User: YoeB, a putative bacterial mRNA interferase, presents a site where acidic and basic side chains lie among aromatic and aliphatic ones. How can a nanobody satisfy the charges while covering the nonpolar surface?

Target: MKLVWTLSSWDDYEFWQRTDARMVEKINDLIRNAKRTPFAGLGKPEPLKGDMAGYWSRRITAEHRFVYRVSGSGSEQRLEVIQCRFHYQ

Starting nanobody: QVQLVESGGGLVRTGGSLRLSCAASGSISSHYWMKWYRQAPGLQREWIATIFSSDMTGYASSVEGRFTGSRENEETVYLYLNNLEPEDTAVYYCEVHNYRGNERYWGQGTQVTVSS

Predicted complex (target, then binder):
């Protein structure tokens, strides 16, 4: 499964790299878990609704969310990370 | 401040196609998501598409398969409207959603009119 970032989600990830190594570790755990079990497991994965239909959210902390989508099939599957800082509303 | 200008609306026959554009300017950061909404007369504004990057898009079920979003760069997105029907007649709005503060900025909209 390919790991794909937006500019915004990469900026979120770089922010944590500069400021809080524990958050990077949590995000890395979420990525590994989402690759194995896209819709279940670590961080209480929940499907988003409305203007985020088709996307999923996992908790990093109470204040921060990991927002992603799995797209494609077989060897072309992608884990698309669109946010890993702040809480989408 | 973020400023948004939609363009590309117009009058088109049923089955026709249009390309809408949204250009954002001002203090744009990487924390923005660009979205398309529409509002038909007498109805509530309806979300139709979100453009996260050049190949990461989401669609409302009402338009999936007919509308295609794309991104030229960080400030400019397109919405290709295909196989248009009279029910697609609406003002189409671009939104920039800054998820850092959950701020939403809107353009003035562009009119799409689909005739039979």
């Amino acid at each position: 499964m390919k790991l794909v970032w937006t500019l915004s989600s990469w900026d979120d990830y770089e922010f944590w790299q500069r400021t809080d190594a524990r958050m990077v570790e949590k995000i890395n755990d979420l990525i590994r878990n989402a690759k194995r079990t896209p819709f279940a497991g670590l961080g209480k994965p929940e499907p988003l609704k409305g203007d985020m239909a088709g996307y999923w959210s996992r908790r990093i902390t109470a204040e921060h969310r990991f927002v992603y989508r799995v797209s494609g099939s077989g060897s072309e599957q992608r884990l698309e990370v669109i946010q890993c800082r702040f809480h989408y509303q | 401040q973020v400023q948004l200008v939609e363009s590309g609306g117009g009058l088109v026959r049923t089955g026709g196609s249009l390309r809408l554009s949204c250009a954002a300017s001002g203090s744009i950061s990487s924390h923005y998501w660009m979205k398309w909404y529409r509002q038909a007369p007498g109805l509530q504004r309806e979300w139709i598409a979100t453009i996260f990057s050049s190949d990461m898009t989401g669609y409302a079920s009402s338009v999936e398969g007919r509308f295609t979003g794309s991104r030229e760069n960080e400030e400019t997105v397109y919405l290709y409207l295909n196989n248009l029907e009279p029910e697609d007649t609406a003002v189409y709005y671009c939104e920039v959603h800054n998820y850092r503060g959950n701020e939403r900025y809107w353009g003035q909209g562009t009119q799409v009119t689909v005739s039979s």

Advisor: Replacements in the binder probe that, each judged against the best sequence so far, the parent sequence. All structures and binding effects here are computed, not measured. Numbering is sequential along each chain, not by antibody convention.

User: Would Y99R, in CDR3, bind better or worse than the starting nanobody?

Advisor: Better, by prediction, so it joins the parent sequence. Tyr99 packs against the target's Ser8, Asp12, Gln83 and Phe86, hydrogen-bonding to Ser8 and Asp12. Arginine still meets Phe86, but forms a salt bridge with Asp12 and bonds to the Arg85 backbone. Charge pairing probably outweighs the lost packing.

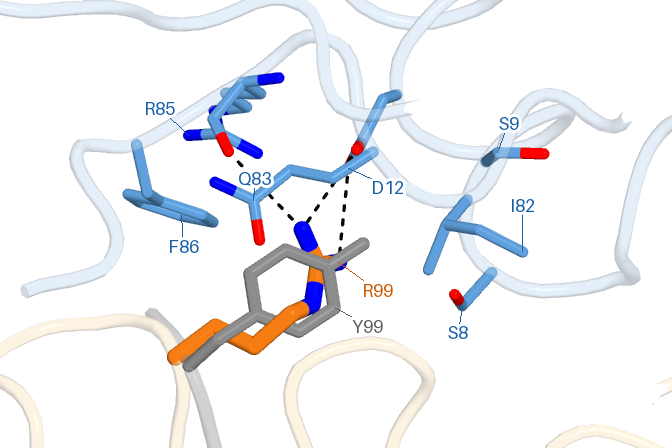
Y99R near target Asp12, Arg85 and Phe86, with the old side chain gray, the new orange and target residues blue. Here and below, any dashes link polar atoms that lie close in one sampled model; the description keeps to bonds found in a majority of the models.

User: Could T50M with F52Y, in CDR2, cost the binder some grip?

Advisor: Yes, the predicted grip loosens greatly. In the parent sequence, Thr50 bonds to the target's Asp51 backbone and Phe52 lies against its Met52, Tyr55 and Ile82. The variant cannot be placed reliably, so its contacts are unknown and neither replacement can be singled out.

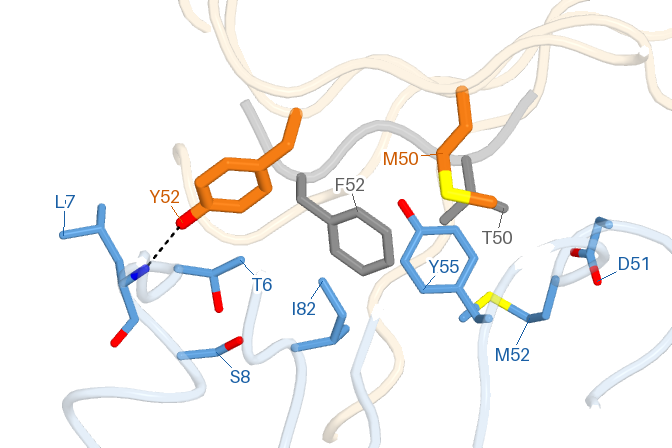
T50M and F52Y near target Asp51, Met52, Tyr55 and Ile82.

User: Assess whether N102Q, in CDR3, damages binding.

Advisor: It does; predicted binding suffers. Asn102 bonds to the target's His87 backbone and rests on Gln89, whereas glutamine only grazes Gln89. The longer amide seems to fit less well.

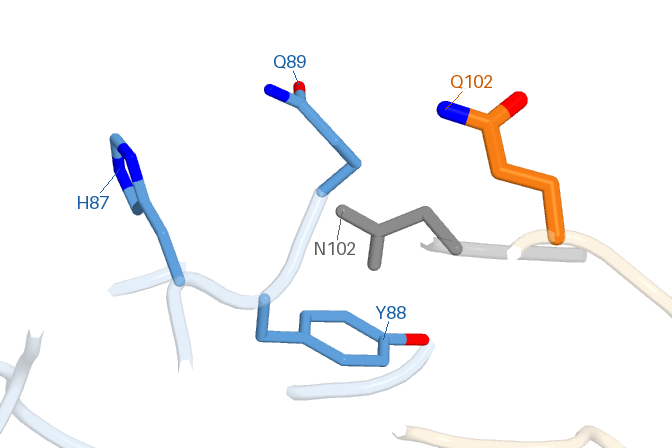
N102Q near target His87 and Gln89.

User: Does W33L, in CDR1, leave binding intact?

Advisor: No, it severely impairs modelled binding. Trp33 spans the target's Met52, Ile82, Gln83 and Tyr88, while leucine just brushes Tyr88. Being hydrophobic is apparently not enough without the indole's breadth.

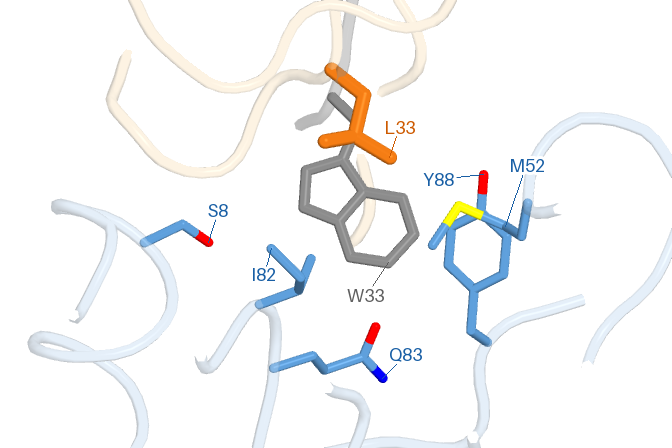
W33L near target Met52, Ile82, Gln83 and Tyr88.

User: What does N98D, in CDR3, do to the strength of the complex?

Advisor: Nothing notable is predicted, and the parent sequence stays. Neither side chain touches the target consistently. The binder's Asn102 loses its bond to target His87 while Arg99 gains one to Gln83.

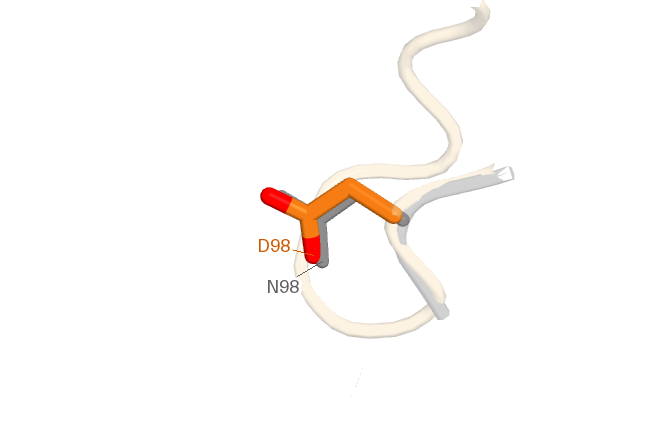
N98D, with no target residue close enough to draw.

User: Would S30T in CDR1, together with K35Y, bind better or worse?

Advisor: Worse, in the model. Threonine keeps Ser30's hydrogen bond to the target's Asp11 but not its packing. Tyrosine still touches target Asp51, but lacks Lys35's salt bridge to it and hydrogen bond to Tyr88. The missing charge is a plausible cause, though neither replacement is tested alone.

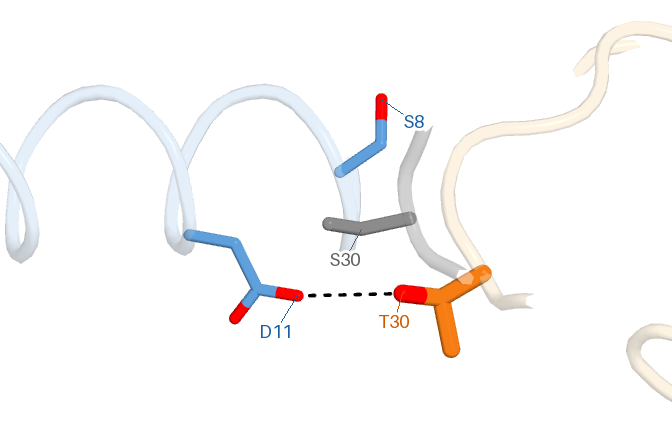
S30T near target Ser8 and Asp11.

User: Could D55G, in CDR2, loosen the grip?

Advisor: Yes, the computed result is far poorer, with no trustworthy binding orientation. Asp55 only skims the target's Arg78, so contacts hardly explain this. Glycine may make the loop too flexible.

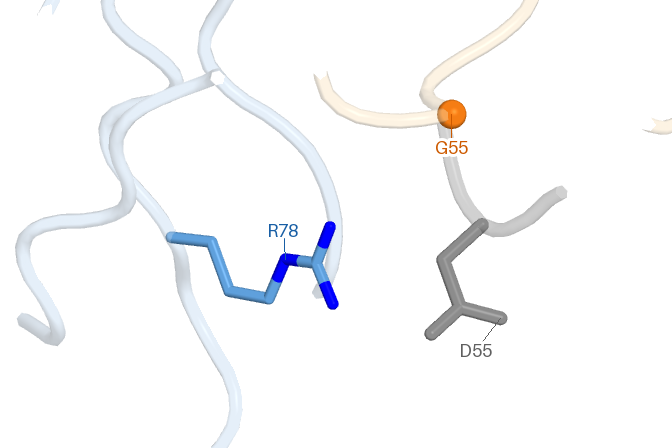
D55G near target Arg78, with the variant laid onto the parent's pose.

User: Assess whether W33F with N102V damages binding.

Advisor: It does; predicted binding suffers badly. Of Trp33's target partners, phenylalanine keeps only Tyr88, and valine has none of Asn102's contacts with His87 and Gln89. Either loss could contribute.

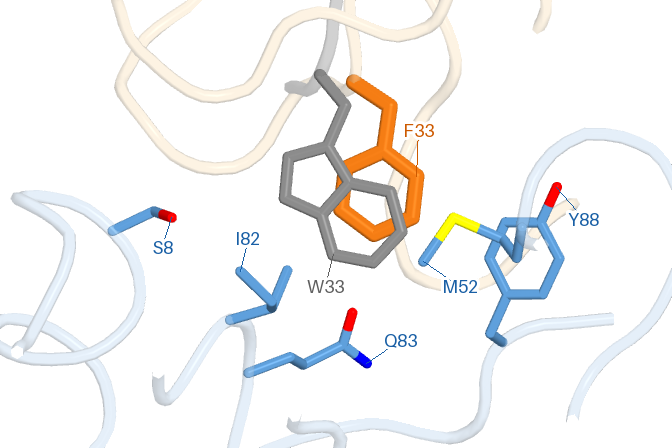
W33F near target Met52, Ile82, Gln83 and Tyr88.

User: Does N102E leave binding intact?

Advisor: No, it is expected to impair it. Glutamate holds neither the target's His87 nor Gln89. Since neutral glutamine also fares worse, length may matter more than charge.

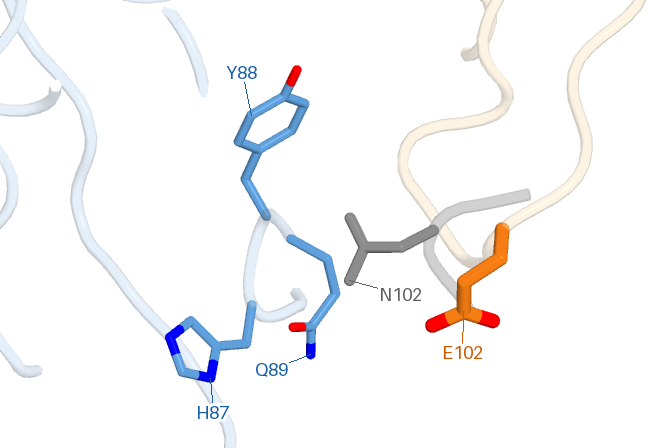
N102E near target His87 and Gln89.

User: What does R99L do to the complex?

Advisor: It weakens it sharply, by prediction. Leucine settles against the target's Tyr88, giving up arginine's contacts with Asp12, Arg85 and Phe86. This position seems to need a far-reaching hydrogen-bond donor.

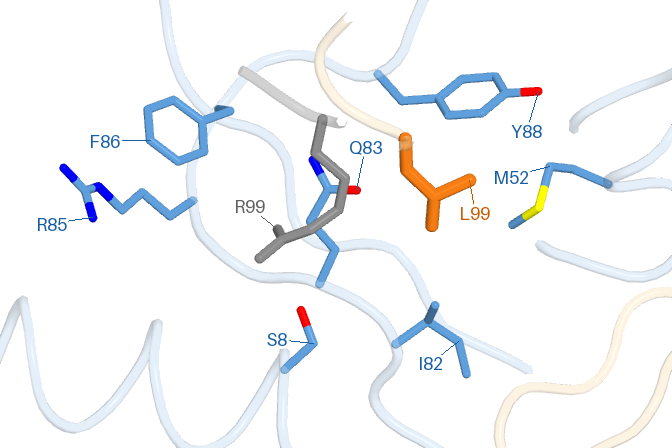
R99L near target Arg85, Phe86 and Tyr88.

User: Would W33I bind better or worse?

Advisor: Worse, as modelled. Isoleucine makes no lasting contact with the target patch that tryptophan covers, again suggesting that size matters. The contacts don't explain why it costs less than leucine.

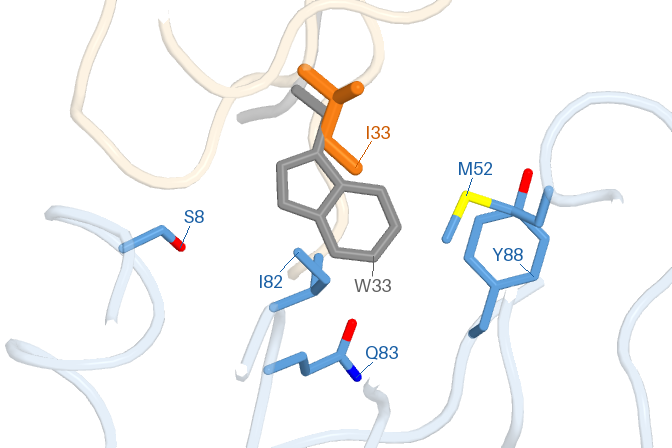
W33I near target Met52, Ile82, Gln83 and Tyr88.

User: Could T57I in CDR2, with H97Y in CDR3, cost some grip?

Advisor: No, the predicted grip tightens, and both enter the parent sequence. Thr57 only grazes the target's Tyr55 and Arg69, whereas Ile57 bonds to Arg69 through its own backbone. Tyr97, like histidine, packs against target Tyr88. A better-seated backbone or a larger ring could help, but the credit cannot be divided.

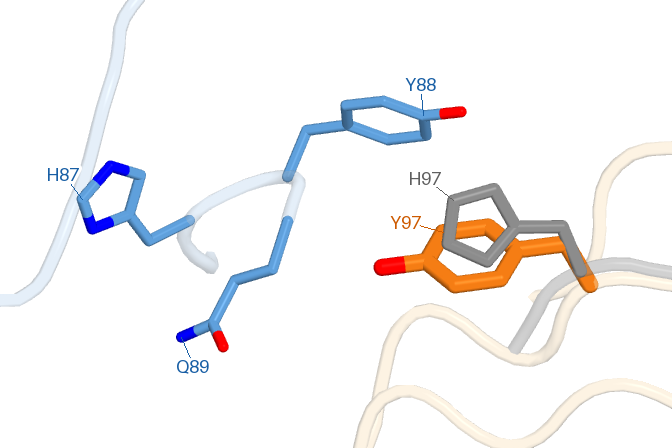
H97Y near target His87, Tyr88 and Gln89.

User: Assess whether M56F, in CDR2, damages binding.

Advisor: It does; computed binding declines. Phenylalanine keeps methionine's contacts with the target's Thr6 and Glu80 and adds Ile82. However, the binder's Ile57 loses its bond to Arg69, and Asp55 loses a salt bridge that the parent sequence now makes with Arg78. The rigid ring may displace its neighbours.

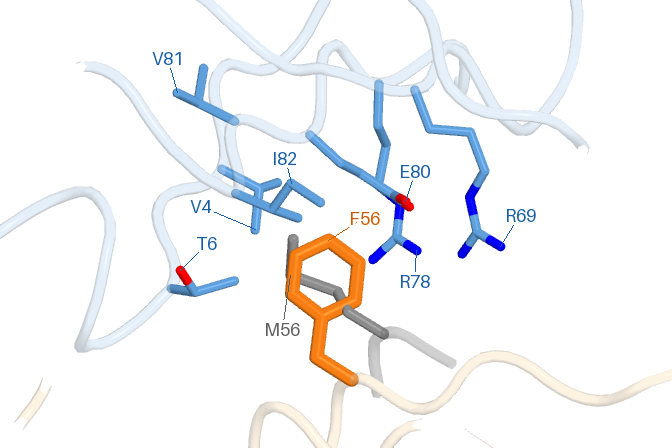
M56F near target Thr6, Arg69, Arg78, Glu80 and Ile82.

User: Does G101T, in CDR3, leave binding intact?

Advisor: Yes, and the prediction improves, so it is carried forward. Neither residue steadily touches the target. Yet the binder's Tyr97 gains a bond to the target's Gln89 backbone, and its Arg100 no longer sits near the like-charged Arg85. Threonine may act indirectly by shaping the loop.

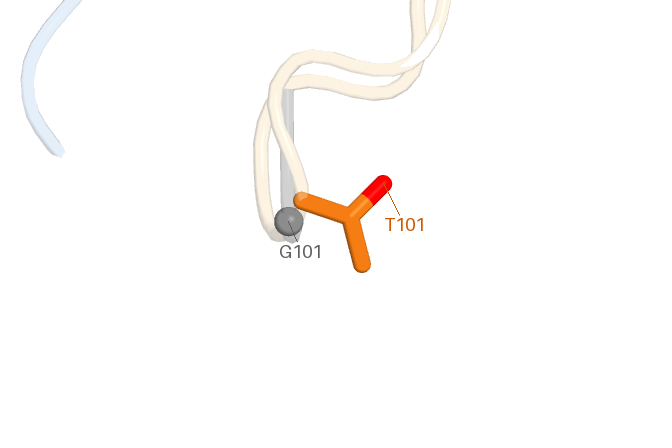
G101T, with no target residue near enough to show.

User: What does Y97G do to the complex?

Advisor: It greatly weakens the modelled complex. Glycine retains neither the packing on target Tyr88 nor the bond to Gln89, which suggests that the ring is an important support.

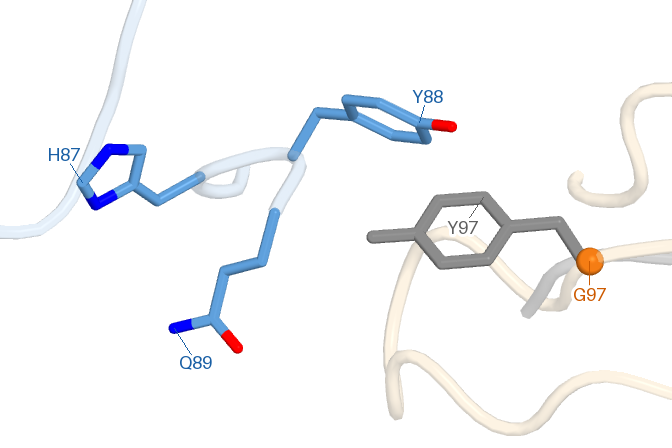
Y97G near target Tyr88 and Gln89.

User: Would W33Y with R99Y bind better or worse?

Advisor: Far worse, by prediction. Tyr33 keeps most of tryptophan's packing and hydrogen-bonds to the target's Gln83. Tyr99 regains packing around Ser8 but trades the Asp12 salt bridge for a hydrogen bond and loses the Arg85 backbone. That reverses an earlier gain, though the share due to Tyr33 is unknown.

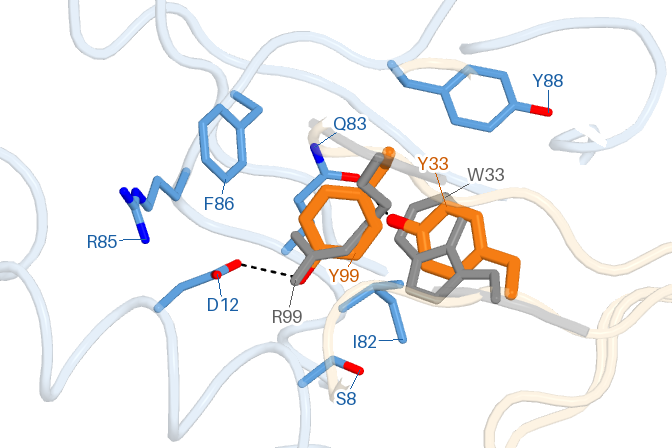
W33Y and R99Y near target Asp12, Gln83, Arg85 and Tyr88.

User: Which design comes out best?

Advisor: The one carrying T57I, H97Y, Y99R and G101T. It is predicted to bind far better than the start, with a confidently modelled interface.

Final sequence: QVQLVESGGGLVRTGGSLRLSCAASGSISSHYWMKWYRQAPGLQREWIATIFSSDMIGYASSVEGRFTGSRENEETVYLYLNNLEPEDTAVYYCEVYNRRTNERYWGQGTQVTVSS

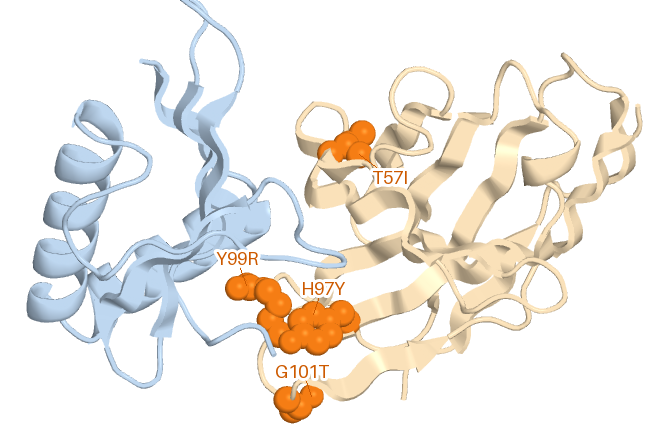
The final complex, with the target pale blue, the binder pale orange and changed side chains as orange spheres.

User: What does this target want from a binder?

Advisor: The predictions favor tryptophan at binder position 33, covering the target's Met52, Ile82, Gln83 and Tyr88, and a ring at 97, also against Tyr88. They favor positive charges facing the target's acids: Arg99 at Asp12 and, with less direct evidence, Lys35 and Arg104 at Asp51.

Around that core, they favor short, polar Asn102 beside target Gln89, flexible Met56 and threonine at 101. Ile57 is supported only together with Tyr97, and Thr50 and Phe52 are best kept as a pair.

They argue against smaller side chains at 33, losing the charge at 99, longer side chains at 102, phenylalanine at 56, and glycine at 55 or 97.